Designing a Minibinder for SlyX from Thermococci

The surface this binder covers on its target, the SlyX protein from Thermococci, is a long helical face. A stripe of leucines and isoleucines runs down it, bordered by charged lysines, arginines and glutamates. The binder has 94 residues and lays two long helices along the stripe, with a short third helix at the far end.

Target sequence: MKKKILKLQKRIEFIEARLESLDALEERINYIEQNLKEILQDVELLMIELQNLKQTQRAQNSGGPAARI

Starting binder sequence: SLIDFVERQQETNDATDAEFKSIAAEQEEVAGELEELEEESGGEYAAEIAALKKRLASLMAIQSRYQSVLDGLMKFIDEVASSPVARALKAASQ

All structures and binding changes described here come from computation, and none has been checked by experiment. Each candidate carries one or two replacements in the binder and is compared with the template, meaning the best design so far. The starting binder is the first template.

What does V85F do in the third helix? This candidate is expected to bind about as well as the template. Valine and phenylalanine both rest against the target's Val43, so the larger ring finds no new partner. Val85 stays.

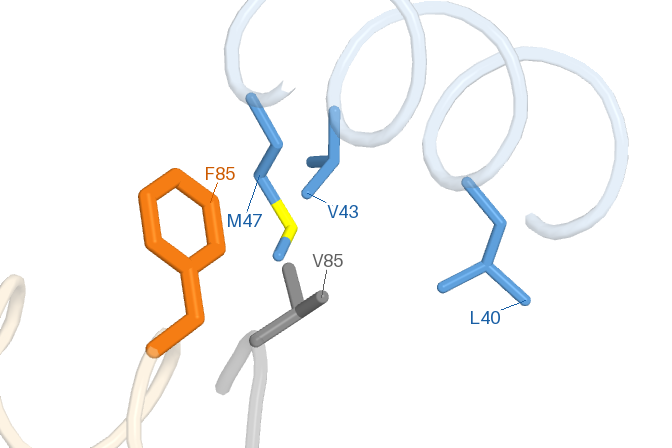
V85F near target Leu40, Val43 and Met47, with the old side chain in gray, the new one in orange and target residues in blue. Each close-up shows one of several predicted models, with close polar atoms joined by dashes; the discussion ignores those that don't recur across predictions.

How does Y45L, early in the second helix, fare? Predicted binding is essentially unchanged, and Tyr45 is kept. Leucine covers the same target residues, Met1, Lys2 and Ile5, which suggests that the ring is dispensable. Far away, the binder's Gln9, Thr12 and Asn13 lose their contacts with target Arg28 at no evident cost.

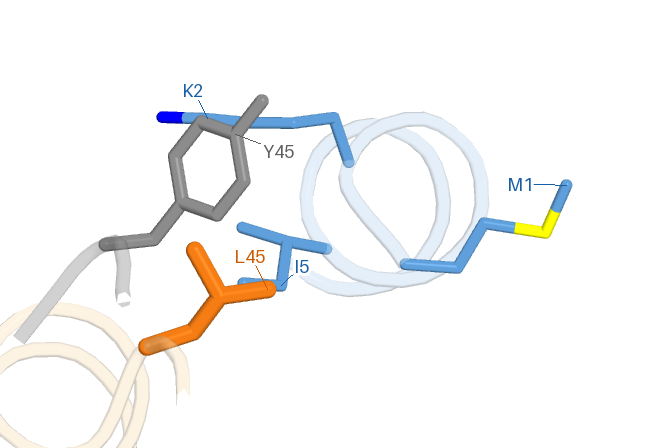
Y45L beside target Met1, Lys2 and Ile5.

What follows from Q27L in the first helix? The result is expected to be a weaker binder. Glutamine lies against the target's Ile15, so a hydrophobic replacement might seem suitable, yet the candidate cannot be placed reliably on the target. That leaves no contacts to explain the loss, and Gln27 remains.

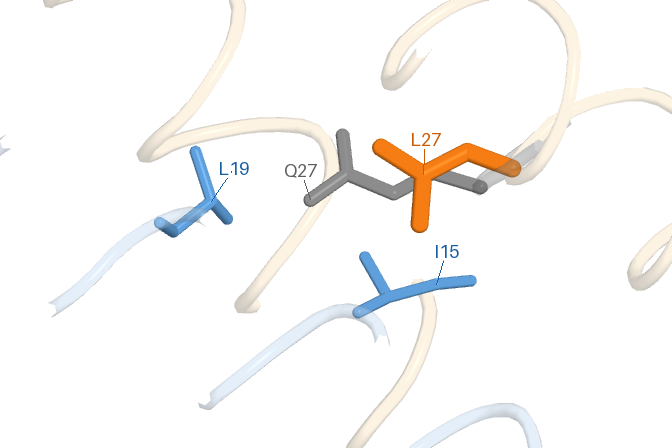
Q27L with target Ile15 and Leu19.

And what about Q27F at the same position? A far weaker binder is expected, so the template stands. Again the modelled complex is too uncertain to interpret. One possible reading is that the space beside target Ile15 takes bulky hydrophobic groups poorly, and a rigid ring worse than a branched chain.

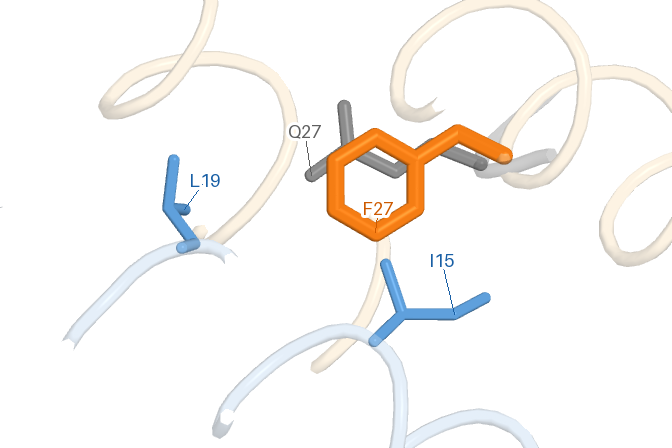
Q27F with target Ile15 and Leu19.

Does L37M, late in the first helix, make a difference? Very little, according to the prediction. Flexible methionine keeps leucine's contacts with target Met1, Lys4 and Ile5 and also reaches Leu8, while the binder's Ser41 loses touch with target Met1. Either hydrophobic side chain appears to serve, and Leu37 is retained.

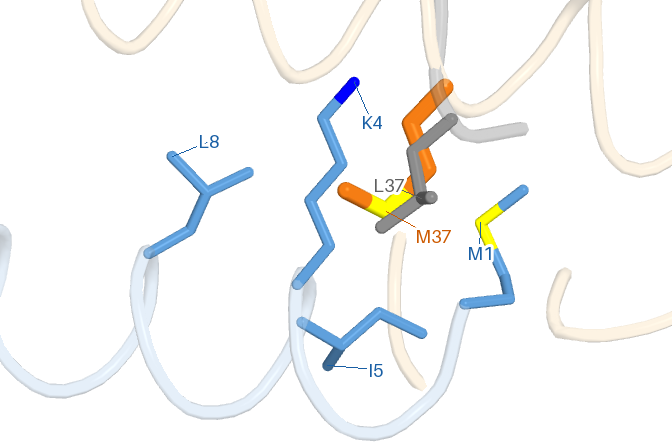
L37M among target Met1, Lys4, Ile5 and Leu8.

What happens when I23V and R55Q come together? Expected binding stays level with the template, and neither is adopted. In the first helix, valine meets target Arg18 and Leu19 as isoleucine does. In the second, glutamine keeps arginine's contact with target Ile12 but gives up the salt bridge to Glu16.

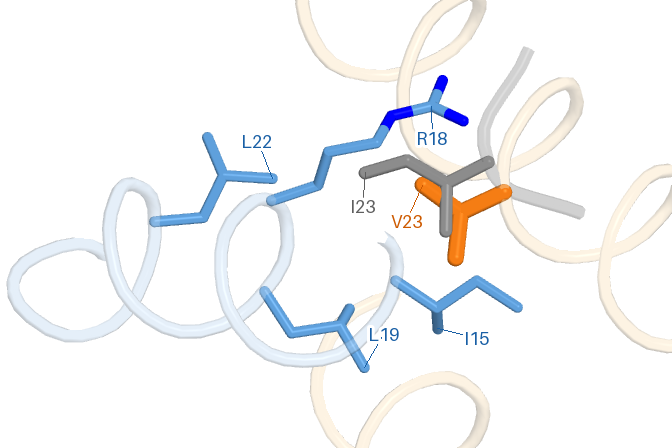
I23V near target Ile15, Arg18, Leu19 and Leu22.

What does I23V do alone? It too is expected to bind comparably, and Ile23 stays. Valine is one carbon smaller but still reaches target Arg18 and Leu19. Since it is neutral alone, it probably hides no large effect of R55Q in the preceding pair.

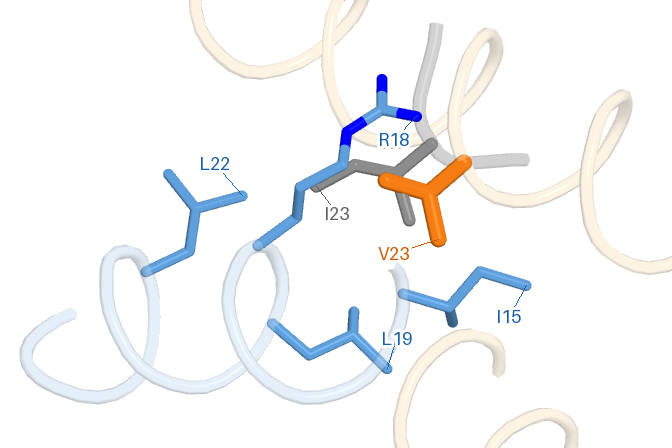
I23V alone, with target Ile15, Arg18, Leu19 and Leu22.

How does the binder respond to L2Y near its amino terminus? Its predicted strength hardly moves. Tyrosine leans on the target's Ile39 just as leucine does, and its ring and hydroxyl add no contact at this edge of the interface. The template keeps Leu2.

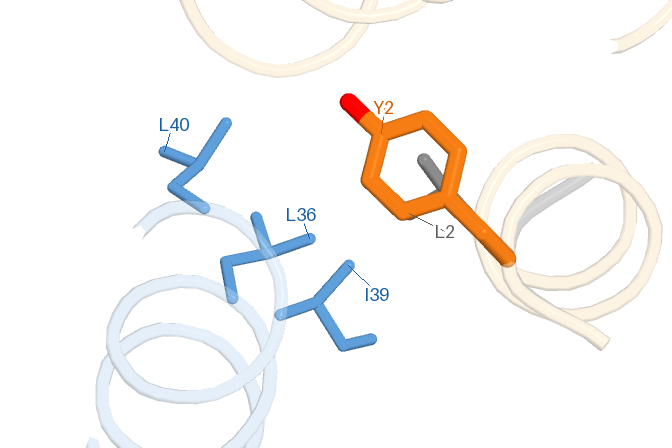
L2Y beside target Leu36, Ile39 and Leu40.

What comes of reversing a charge with R55D? The candidate is expected to be neither stronger nor weaker. The short, acidic aspartate loses the salt bridge to target Glu16 and only grazes Ile12. Together with R55Q, this suggests that the bridge contributes little, as is common for ion pairs exposed to water. Arg55 remains.

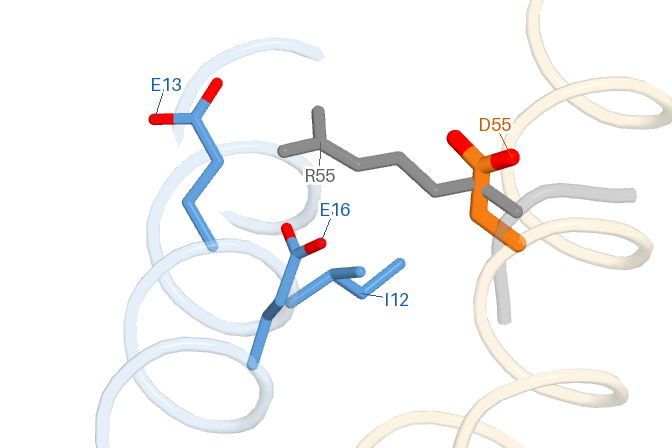
R55D with target Ile12, Glu13 and Glu16.

What is the effect of pairing Q27S with V69A? This candidate is expected to be a stronger binder, and it becomes the template. Both side chains shrink: serine in the first helix now only brushes target Ile15, and alanine in the second scarcely reaches target Ile29. The binder's Thr12 also parts from target Arg28. Lighter contact does not itself explain a gain, though smaller residues might let the helices settle better. This pair alone cannot show which replacement is responsible.

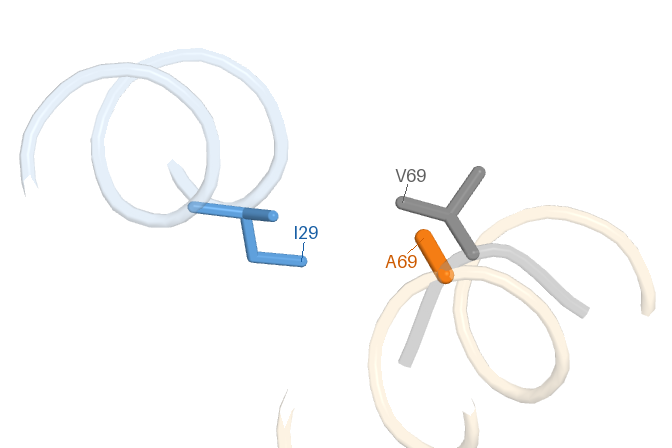
V69A next to target Ile29.

How do L56F and L59W fare together in the second helix? They are expected to give a much weaker binder, and both are dropped. In the template, Leu56 sits against target Ile12, and Leu59 against Ile15, Glu16 and Leu19. With the two aromatics, no dependable bound arrangement emerges. Crowding of a close fit is plausible, but either replacement could be the cause.

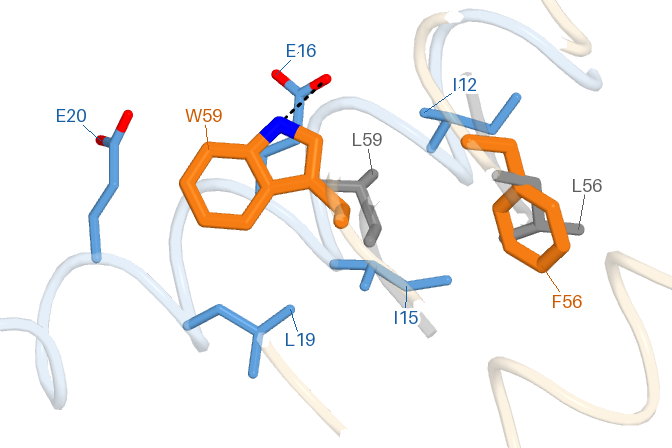
L56F and L59W with target Ile12, Ile15, Glu16, Leu19 and Glu20.

What does R65N do farther along that helix? The prediction is a weaker binder, so Arg65 is kept. Arginine forms a salt bridge with target Glu26, whereas the shorter, neutral asparagine has no lasting partner. A new contact between binder Ile49 and target Ile5 evidently fails to compensate. This ion pair seems to matter more than the one at binder position 55.

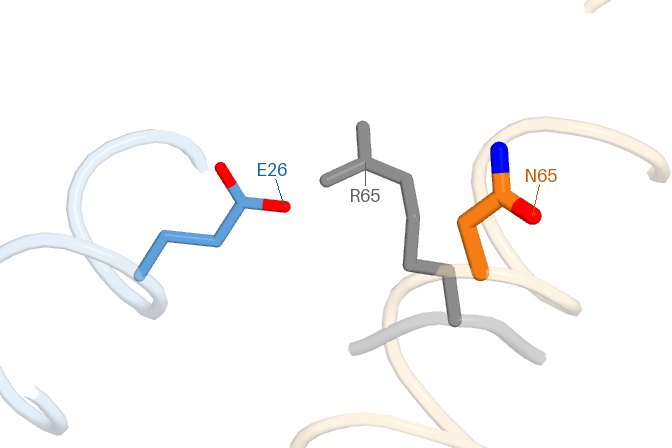
R65N opposite target Glu26.

What results from V30W with L34G in the first helix? A far weaker binder is expected, and neither is carried forward. Val30 normally meets target Arg11 and Ile12, and Leu34 covers Leu8, but this candidate has no trustworthy placement. Tryptophan may be too large, while glycine removes a hydrophobic side chain and tends to destabilize helices. Their effects cannot be separated here.

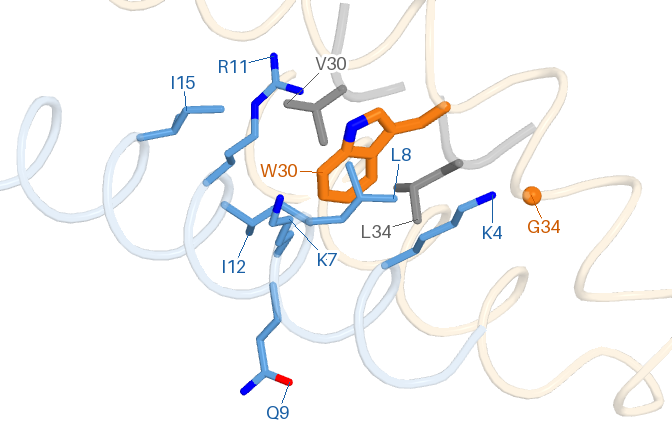
V30W and L34G laid onto the template's pose, near target Leu8, Arg11, Ile12 and their neighbors.

How does L73F in the second helix compare? It is expected to be a stronger binder and becomes the new template. Phenylalanine touches the same target residues as leucine, Ile29, Ile32 and Glu33, and its broad ring may fill that patch more fully. In the third helix, Val85 trades target Met47 for Leu40, and Ala88 picks up Met47.

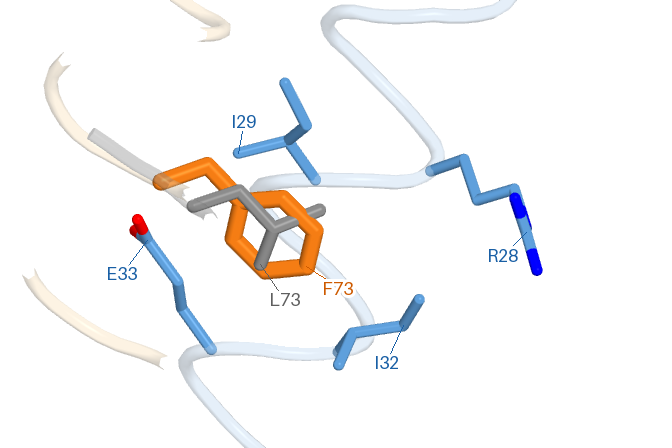
L73F among target Arg28, Ile29, Ile32 and Glu33.

What about F20L in the middle of the first helix? Stronger binding is predicted, and Leu20 joins the template. Phenylalanine spans target Leu22 and Leu25. Leucine holds only Leu22, while the binder's Thr16 takes over Leu25. The smaller side chain may let this stretch of helix sit more snugly while keeping the stripe covered.

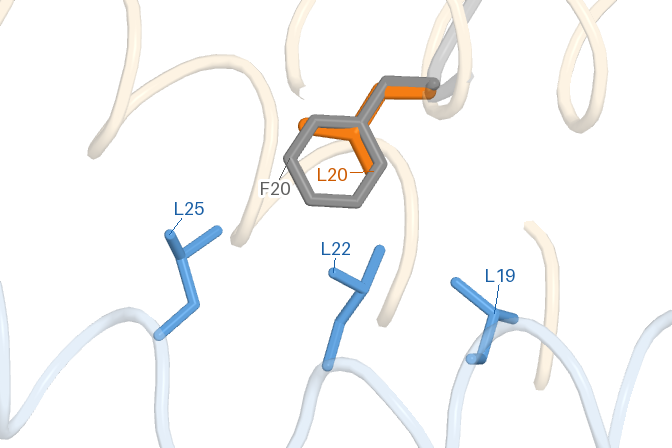
F20L with target Leu19, Leu22 and Leu25.

What happens when S27Q restores the original glutamine? Binding is expected to be much the same, so Ser27 stays. Glutamine regains fuller contact with target Ile15, while binder Ile49 loses target Ile5. Both polar residues thus appear acceptable here. This hints that V69A drove the earlier paired gain, although the template has since changed.

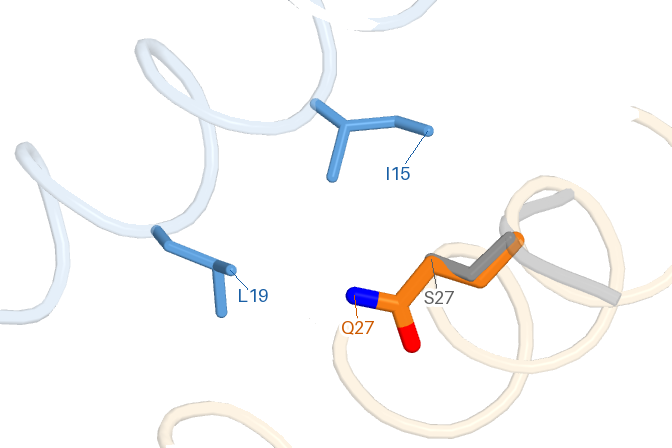
S27Q beside target Ile15 and Leu19.

Does E26W in the first helix alter the outlook? No appreciable change in binding is predicted, and the binder keeps Glu26. Tryptophan gives up the salt bridge to target Arg11, retains Ile15 and adds Phe14 and Arg18. Elsewhere, binder Leu2 and Ile62 gain target Ile39 and Leu19 respectively, while binder Ser22 loses its hydrogen bond to Arg18 and Leu59 leaves Ile15. The gains and losses may roughly cancel.

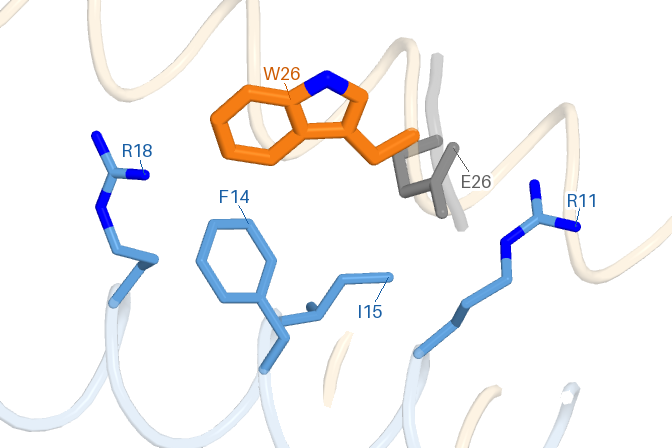
E26W with target Arg11, Phe14, Ile15 and Arg18.

What do Q63R and A69R do together in the second helix? The candidate is expected to match the template, and neither is adopted. Arg63 touches target Leu19 as glutamine does. Where alanine only skims target Glu26 and Ile29, Arg69 lies against both, hydrogen bonds to Asn30 and forms a salt bridge with Glu33. Binder Ile49 and Leu89, however, lose target Ile5 and Val43. Those losses, or the cost of ordering long side chains, may offset the new contacts.

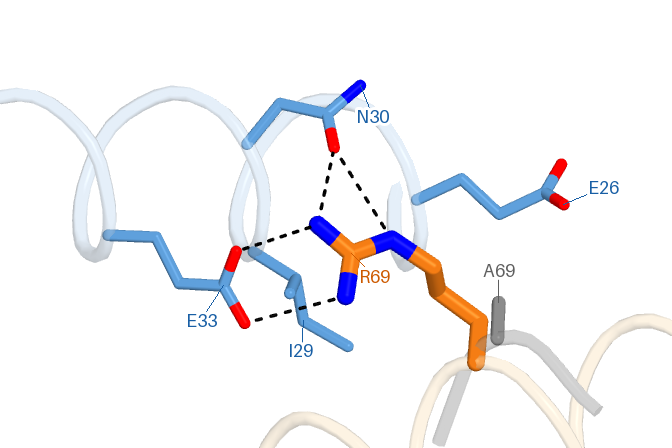
A69R among target Glu26, Ile29, Asn30 and Glu33.

The best design overall carries F20L, Q27S, V69A and L73F. It is expected to be a far stronger binder than the starting design, and its interface is modelled with confidence.

Final binder sequence: SLIDFVERQQETNDATDAELKSIAAESEEVAGELEELEEESGGEYAAEIAALKKRLASLMAIQSRYQSALDGFMKFIDEVASSPVARALKAASQ

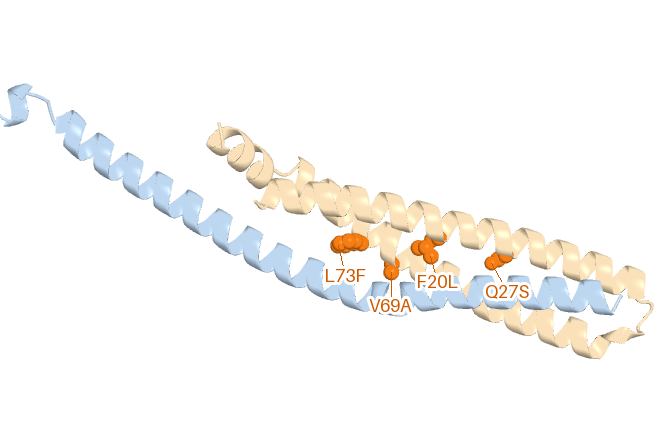
The whole final complex, with the target in pale blue, the binder in pale orange and side chains that differ from the start as orange spheres.

For this target, the predictions favor continuous hydrophobic cover of the helical stripe. Binder Leu37, Leu34, Val30, Leu56, Leu59 and Ile23 cover the stretch from target Ile5 to Leu19. Binder Tyr66, Phe73, Phe76, Phe5 and Val80 continue to target Leu40, and the third helix reaches Val43 and Met47. The preferred size depends on the site: phenylalanine at binder position 73, leucine at 20, a polar serine or glutamine at 27, and possibly alanine over valine at 69.

Along the charged border, the predictions favor keeping binder Arg65 opposite target Glu26, while binder positions 26 and 55 are more forgiving. They argue against leucine or phenylalanine at 27, against large aromatics at 56 and 59 together, and against tryptophan at 30 combined with glycine at 34. Extra contacts alone bring no reliable predicted gain, so side chains are best matched to the room each site appears to offer.